# Substitutions in a nanobody against a cyanobacterial protein

The target is a glycosyl transferase family 3 N-terminal domain-containing protein from Cyanophyceae, possibly just one domain of it.

Target sequence: MQAQAALPQLSVEQIVERIFTSRKISRADQQWLMSAMLSKDSLSPEDQTLISRLFHSLQKGTIRAVD

The site is mostly helical and mixes charged side chains with hydrophobic ones. The binder is a nanobody that meets it through three loops, CDR1, CDR2 and CDR3.

Starting binder sequence: EVQLVESGGGLVQPGGSLRLSCAASGFKLRLWIVSWVRQAPGKGLEWIGRIEPDDDTEYNPSLKSLVTISRDNSKNTLYLQMNSLRAEDTATYYCARQRVWYDPITGYLNPSTDYWGQGTTVTVSS

Predicted starting complex, target first:
Amino acid sequence: MQAQAALPQLSVEQIVERIFTSRKISRADQQWLMSAMLSKDSLSPEDQTLISRLFHSLQKGTIRAVD
Amino acid sequence: EVQLVESGGGLVQPGGSLRLSCAASGFKLRLWIVSWVRQAPGKGLEWIGRIEPDDDTEYNPSLKSLVTISRDNSKNTLYLQMNSLRAEDTATYYCARQRVWYDPITGYLNPSTDYWGQGTTVTVSS
């Protein structure tokens, strides 16, 4: 997972938790998460599940897209 | 390590109420679907319901009037409230964590259960 650095990096879990807490997802977050899902090699089964739940909630409208 | 531990089962009279707990560890229950499932003696598994990370709930239609699922994120614990219990509600009650992969091209979700609790037994008997 995260192991470095001088600057903090948000994990998938942190990004997803923020979005569920606020009920809002930015276009940039959507694009990043979609790209991550399409490249699957870099995602753990746990991260895949978190992102999948987020997209499902976006699809049904319980999380709102914002800019 | 992911663990799910159910508790709160026991003997209850017909018409009674009972609240079951599912204590989760090793993951944030807030971000995952953990479903309640039961198995009556000699029967197959019966899905009861779930609460989703967006707080949306879904219940088995045949049980919807009898059960309520809730979650306490500060305790990382899922609850099943059961009311108006009947003899046919005698079962072992499990919580089950759902793993899923989403195909962003087709929009299809492929769910499966990756962790089960040990179960807690409810007996409804006069």

All structures and binding outcomes here are computed rather than measured. Numbering runs sequentially along each chain and follows no antibody scheme. Every substitution is in the binder, and each candidate is compared with the template, the best design so far.

## Candidate 1: K28I/R30S/V100S

Problem: Does K28I/R30S/V100S make the binder less sticky?

Solution: Yes, it is predicted to be far less sticky, and the template stays. In CDR1, Lys28 forms a salt bridge with target Glu17, and Arg30 hydrogen-bonds to the backbone of target Phe20. In CDR3, Val100 rests against target Thr49 and Arg53. The candidate cannot be placed reliably, so its contacts are unknown and no single substitution can be blamed.

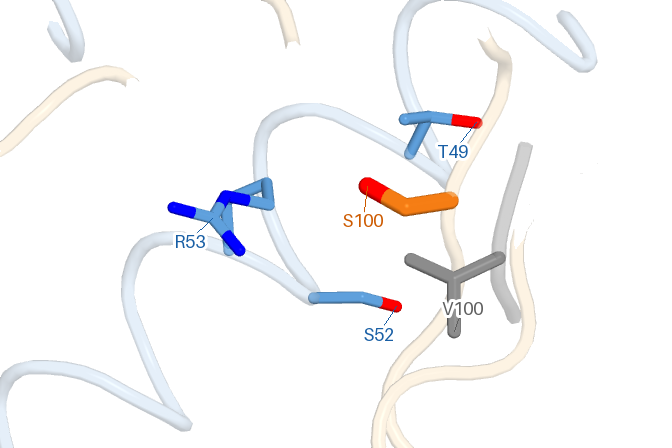
V100S near target Thr49, Ser52 and Arg53, with the old side chain gray, the new one orange and target residues blue. Dashes in these pictures mark polar contacts in a single prediction; the text goes by what most predictions agree on, which may be fewer bonds.

## Candidate 2: W32Y

Problem: Does W32Y do anything to binding?

Solution: Yes, it greatly weakens predicted binding and is dropped. Trp32 in CDR1 lies against target Glu46, Thr49 and Leu50, whereas tyrosine yields no trustworthy complex. Its smaller ring probably covers this patch less well.

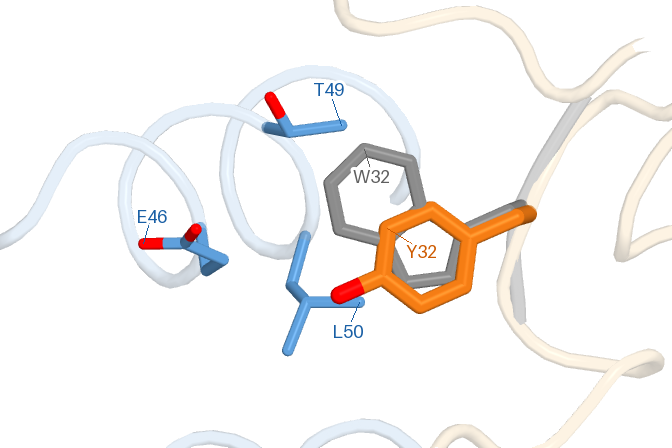
W32Y with target Glu46, Thr49 and Leu50.

## Candidate 3: D56L

Problem: Does D56L reduce the binder's hold on the target?

Solution: Yes, the modelled hold is reduced, so Asp56 stays. This CDR2 residue pairs with target Lys60, while leucine leans on target Lys60 and Thr62. That packing apparently cannot replace the charge attraction.

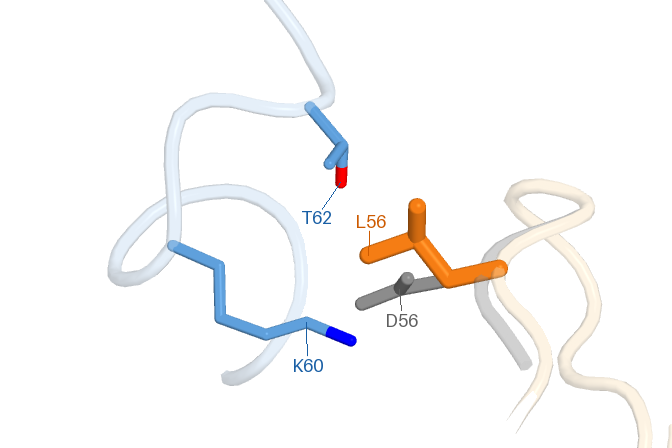
D56L with target Lys60 and Thr62.

## Candidate 4: W101N

Problem: Does W101N damage the interface?

Solution: No, it is predicted to benefit binding and enters the template. Trp101 in CDR3 only grazes target Gln48 and Ser52, and asparagine grazes Gln48 alone. Binder Val100 and Tyr102 also lose contacts with target Arg53 and Ser52, respectively, so the contacts do not explain the gain.

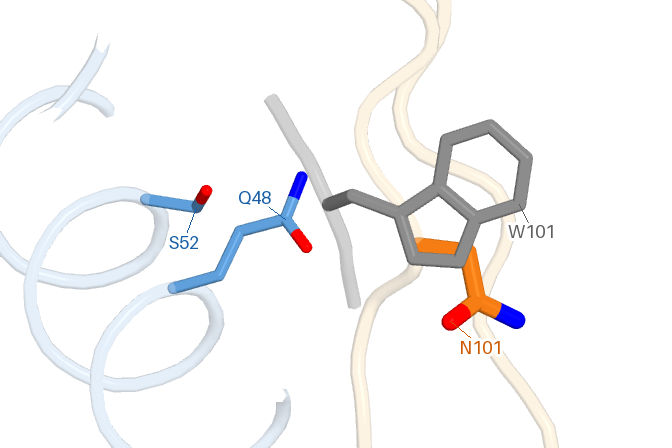
W101N with target Gln48 and Ser52.

## Candidate 5: R99H/L109F

Problem: With R99H/L109F, does the binder become less sticky?

Solution: Yes, it is less sticky in the prediction, and neither substitution is kept. In CDR3, Arg99 rests on target Pro45, while histidine merely brushes target Thr49. Position 109 skims target Ser52 with either side chain. The lost packing may matter, but the effects are not separated.

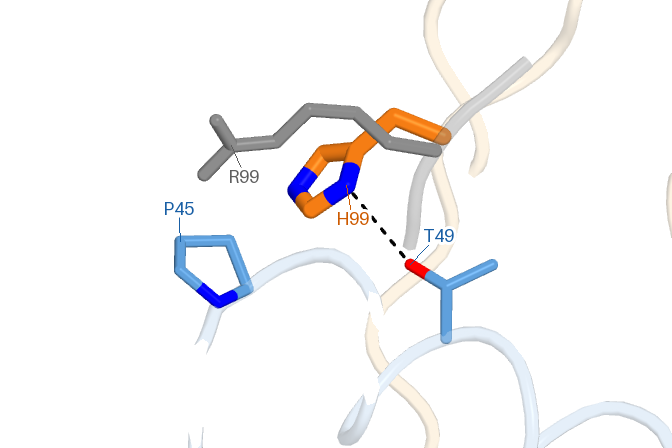
R99H with target Pro45 and Thr49.

## Candidate 6: K28E/R97K

Problem: Does K28E/R97K affect binding at all?

Solution: Yes, computed binding weakens sharply, and the template stands. No reliable complex emerges. Glutamate at CDR1 position 28 would replace the salt bridge to target Glu17 with like charges, a plausible penalty. Arg97 in CDR3 hardly reaches target Glu46, though its replacement may also contribute.

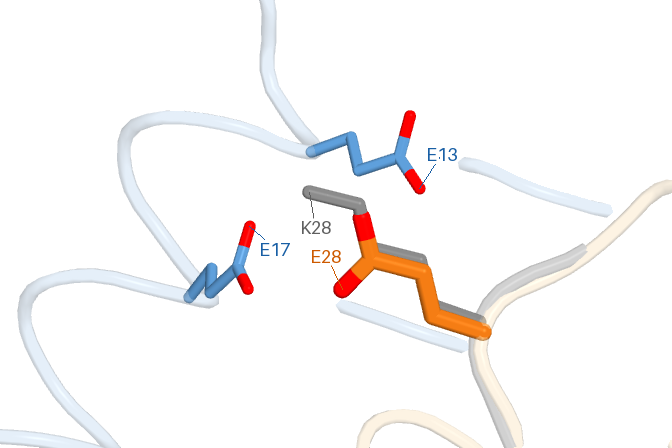
K28E, laid onto the earlier design's pose, with target Glu13 and Glu17.

## Candidate 7: I33L/Y108R

Problem: Does I33L/Y108R loosen the binder's hold?

Solution: Yes, a looser hold is expected, and the pair is set aside. Ile33 in CDR1 presses on target Arg53, which leucine only grazes. Position 108 in CDR3 has no steady contact before or after. Target Arg53 also trades a hydrogen bond with binder Gln98 for a salt bridge with binder Glu52, leaving the cause unclear.

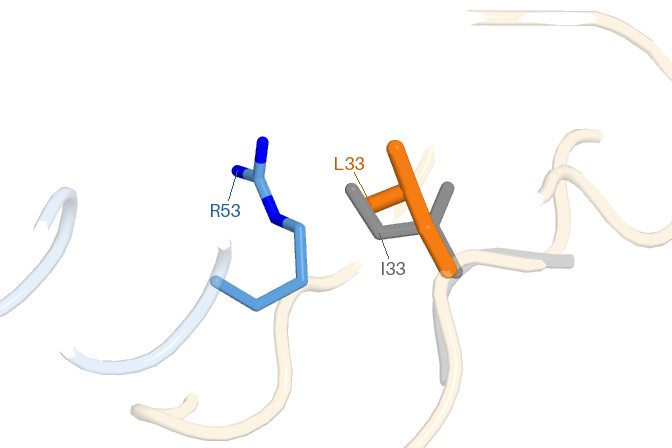
I33L with target Arg53.

## Candidate 8: W32Y

Problem: Does W32Y damage the interface now that the template carries Asn101?

Solution: Yes, predicted binding suffers badly, and Trp32 stays. Its packing against target Glu46, Thr49 and Leu50 again gives way to a complex too uncertain to interpret, suggesting that the larger ring still matters.

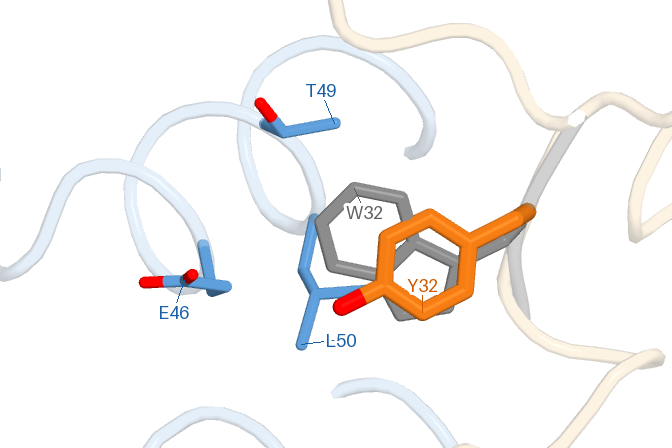
W32Y beside target Glu46, Thr49 and Leu50.

## Candidate 9: V100S/P111D

Problem: Does V100S/P111D leave the binder less sticky?

Solution: No, it is predicted to be stickier, and both CDR3 substitutions are carried forward. Pro111 scarcely meets target Arg53, whereas aspartate forms a salt bridge with it. Ser100 keeps valine's backbone hydrogen bond to target Thr49 and adds packing against Arg53.

Binder Glu52 also pairs with that arginine, while binder Gln98 lets go of it. Binder Asn101 and Tyr102 gain hydrogen bonds to target Lys40 and Ser52, respectively. Better charge matching around the arginine probably helps, though neither substitution is tested alone.

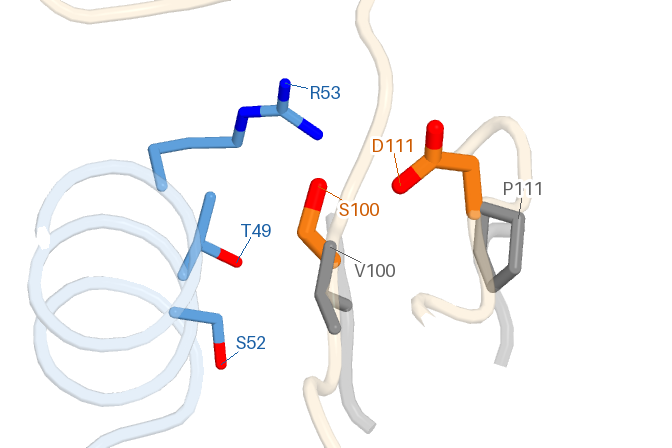
V100S/P111D with target Thr49, Ser52 and Arg53.

## Candidate 10: P53T/R99F

Problem: Does P53T/R99F do anything to binding?

Solution: Yes, it greatly weakens modelled binding and is discarded. Pro53 in CDR2 sits against target Phe20, while threonine only brushes Phe20 and Ser57. In CDR3, phenylalanine skims target Thr49, giving up arginine's packing on target Pro45 and hydrogen bond to Gln48. Binder Arg30 and Glu52 also release target Phe20 and Lys60, respectively, so the cost may be spread across the loops.

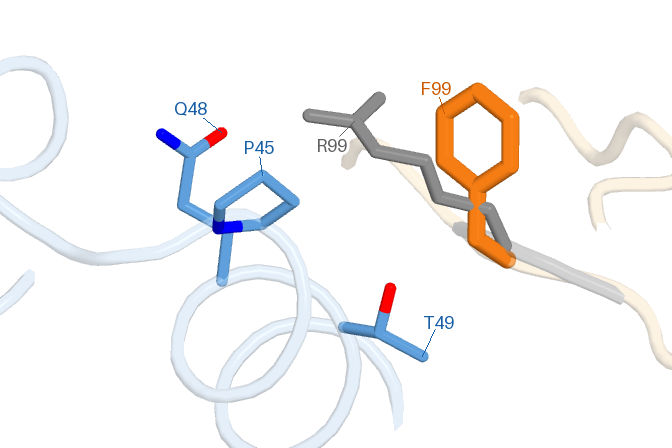
R99F with target Pro45, Gln48 and Thr49.

## Candidate 11: D54S/R97N

Problem: Does D54S/R97N reduce how well the binder holds on?

Solution: Yes, the predicted hold is much reduced, and the template is unchanged. Asp54 in CDR2 hydrogen-bonds to target Ser57 and Thr62 and pairs with target Lys60, whereas Arg97 in CDR3 only grazes target Glu46. Short, neutral serine probably cannot sustain the aspartate's network, but two substitutions and no dependable complex leave this unproven.

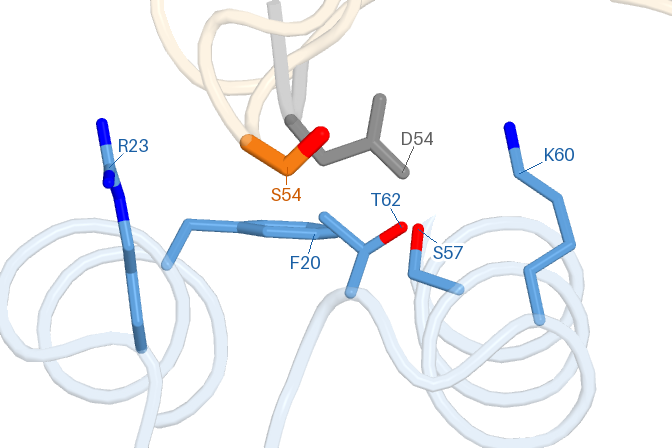
D54S with target Phe20, Arg23, Ser57, Lys60 and Thr62.

## Candidate 12: P104L/L109I

Problem: Does P104L/L109I harm the interface?

Solution: No, binding is expected to benefit, and both CDR3 substitutions join the template. Their target partners stay the same: Met37 and Phe55 for position 104, and Ser52, Arg53 and His56 for position 109. The new hydrophobic shapes may fit more snugly, but the contacts alone do not explain the gain.

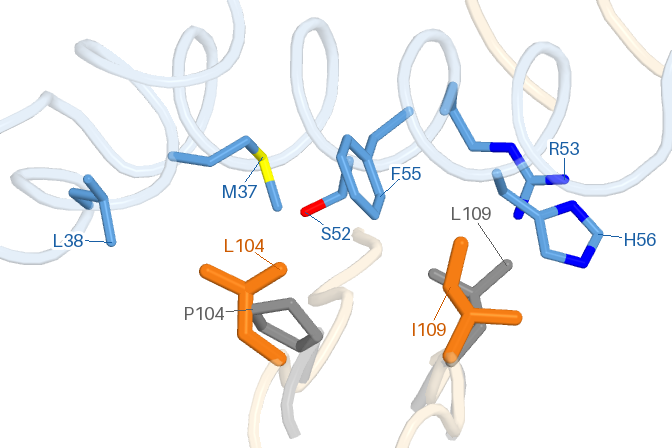
P104L/L109I with target Met37, Leu38, Ser52, Arg53, Phe55 and His56.

## Candidate 13: K28I/I33L/Q98H

Problem: Is the binder less sticky with K28I/I33L/Q98H?

Solution: No, it is computed to be stickier and becomes the template. Ile28 keeps lysine's packing against target Glu13 but loses the salt bridge to Glu17. Position 33 still rests on target Arg53, and position 98 in CDR3 still grazes target Thr49. Binder Leu31 exchanges target Glu13 for Phe20, while binder Arg30 loses its hydrogen bond to that phenylalanine's backbone.

The new hydrophobic contact may help. K28I and I33L both appear in earlier losing candidates, so a group's result is no verdict on each member.

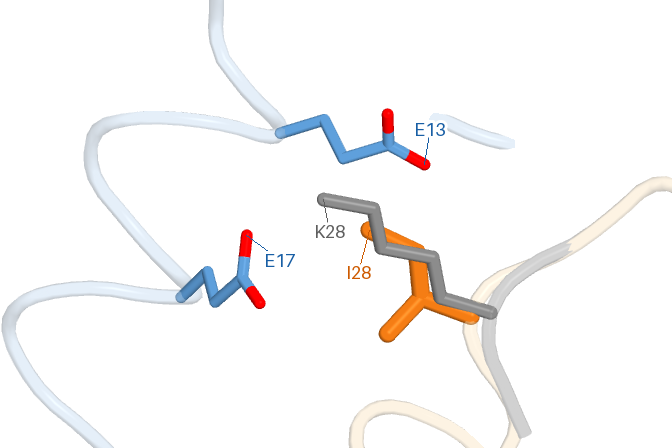
K28I with target Glu13 and Glu17.

## Candidate 14: P53T/D111E

Problem: Does P53T/D111E change binding at all?

Solution: Yes, it weakens predicted binding and is not kept. Thr53 retains proline's contact with target Phe20 and hydrogen-bonds to target Arg53, but Glu111 loses aspartate's salt bridge to that arginine. Binder Asp54 also loses hydrogen bonds to target Arg23 and Ser57, and binder Glu52 releases target Lys60. The longer acid, a disturbed CDR2 or both may be responsible.

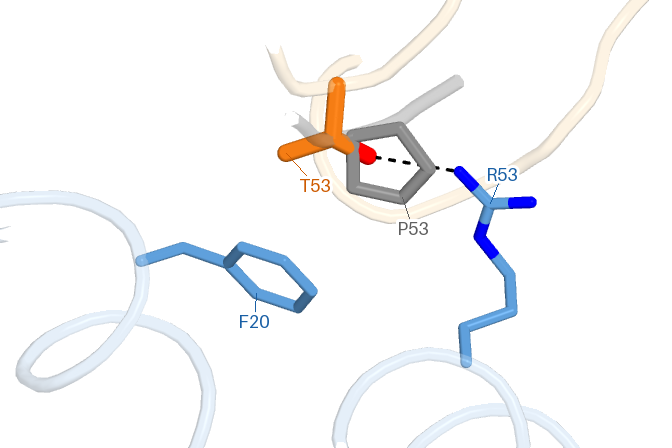
P53T with target Phe20 and Arg53.

## Candidate 15: W32Y/I109E

Problem: Does W32Y/I109E lessen the binder's hold?

Solution: Yes, the computed hold is reduced, and the template stays. Tyr32 retains target Thr49 and Leu50 but loses Glu46. Glu109 gives up isoleucine's packing on target Ser52 and Arg53 for a salt bridge to Arg53 and a hydrogen bond to His56, which binder Tyr102 no longer rests against. Given its earlier results, W32Y is a likely contributor, and the effect of I109E alone is unknown.

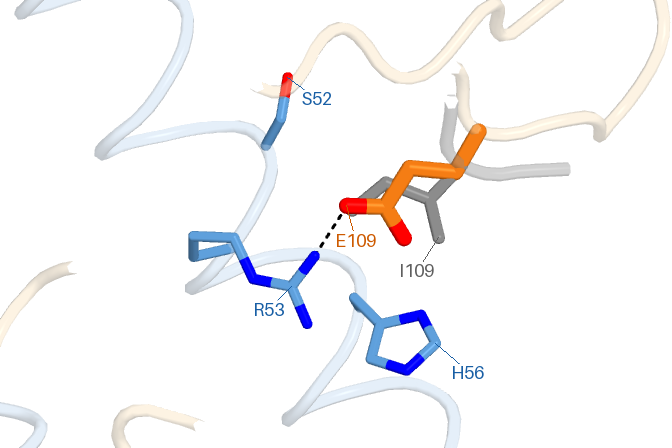
I109E with target Ser52, Arg53 and His56.

## Candidate 16: I28V

Problem: Does I28V damage the interface?

Solution: No, predicted binding holds about level, and the template keeps Ile28. Isoleucine rests on target Glu13, while the smaller valine only brushes Glu13 and Glu17. That packing seems to contribute little.

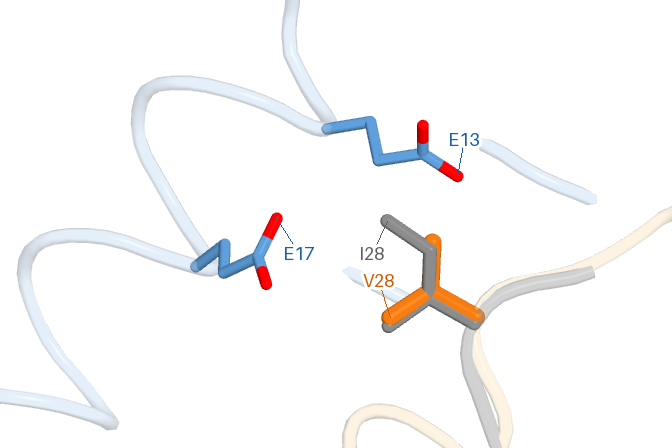
I28V with target Glu13 and Glu17.

## Candidate 17: R30E/P53L

Problem: Does R30E/P53L make the binder less sticky?

Solution: Yes, it is modelled as far less sticky and is dropped. Glu30 removes a positive charge near target Arg23 but only grazes target Phe20, where arginine packs. Leu53 keeps target Phe20, leaves Arg53 and reaches Arg23, Thr62 and Ile63. Meanwhile, binder Asp54 loses its hydrogen bonds to target Arg23 and Ser57. Proline's rigidity may help position CDR2, although it is never replaced alone.

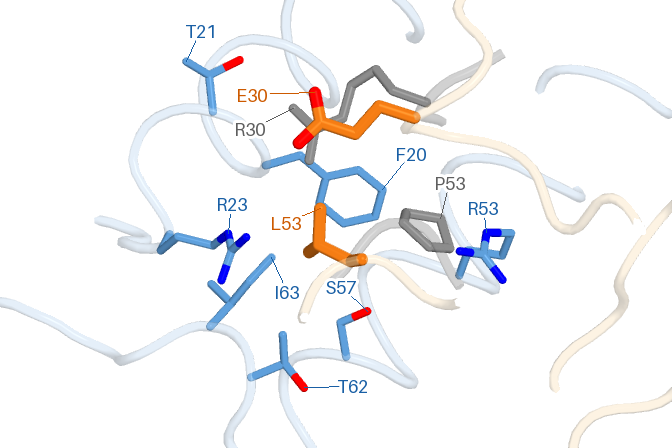
R30E/P53L with target Phe20, Thr21, Arg23, Arg53, Ser57, Thr62 and Ile63.

## The resulting design

Candidate 13 is the best overall. It carries K28I/I33L/Q98H/V100S/W101N/P104L/L109I/P111D and is predicted to bind far better than the starting design, with a confidently modelled interface.

Final binder sequence: EVQLVESGGGLVQPGGSLRLSCAASGFILRLWLVSWVRQAPGKGLEWIGRIEPDDDTEYNPSLKSLVTISRDNSKNTLYLQMNSLRAEDTATYYCARHRSNYDLITGYINDSTDYWGQGTTVTVSS

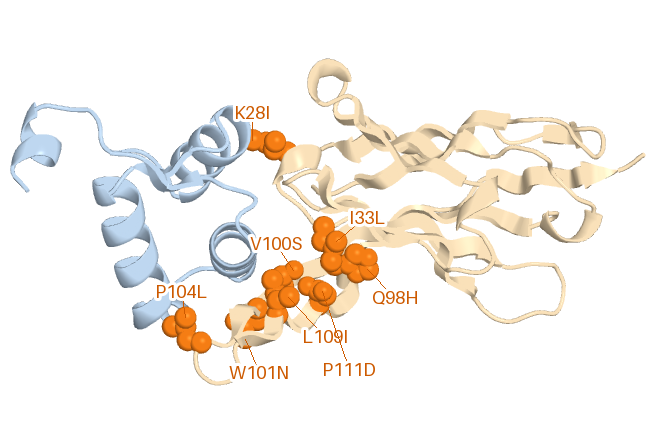
The final complex, with the target pale blue, the binder pale orange and side chains that differ from the start as orange spheres.

## What this target wants from a binder

The predictions favor acidic side chains facing the target's basic residues. Binder Glu52, Asp54 and Asp56 pair with target Lys60, binder Asp55 with target Arg23, and binder Glu52 and Asp111 with target Arg53.

They also favor hydrophobic cover nearby: Trp32 over target Glu46, Thr49 and Leu50, Leu31 and Pro53 on target Phe20, Tyr102 and Leu104 on target Met37 and Phe55, and Ile109 beside target His56. Small polar residues suit binder positions 100 and 101 in this setting, and position 28 accepts isoleucine or valine.

The clearest things to avoid are tyrosine at binder position 32 and leucine at 56, each of which lowers predicted binding on its own. Replacing binder Arg30, Pro53, Asp54, Arg97 or Arg99, or putting an acid at 28, also looks unfavorable, though that evidence comes only from combined substitutions.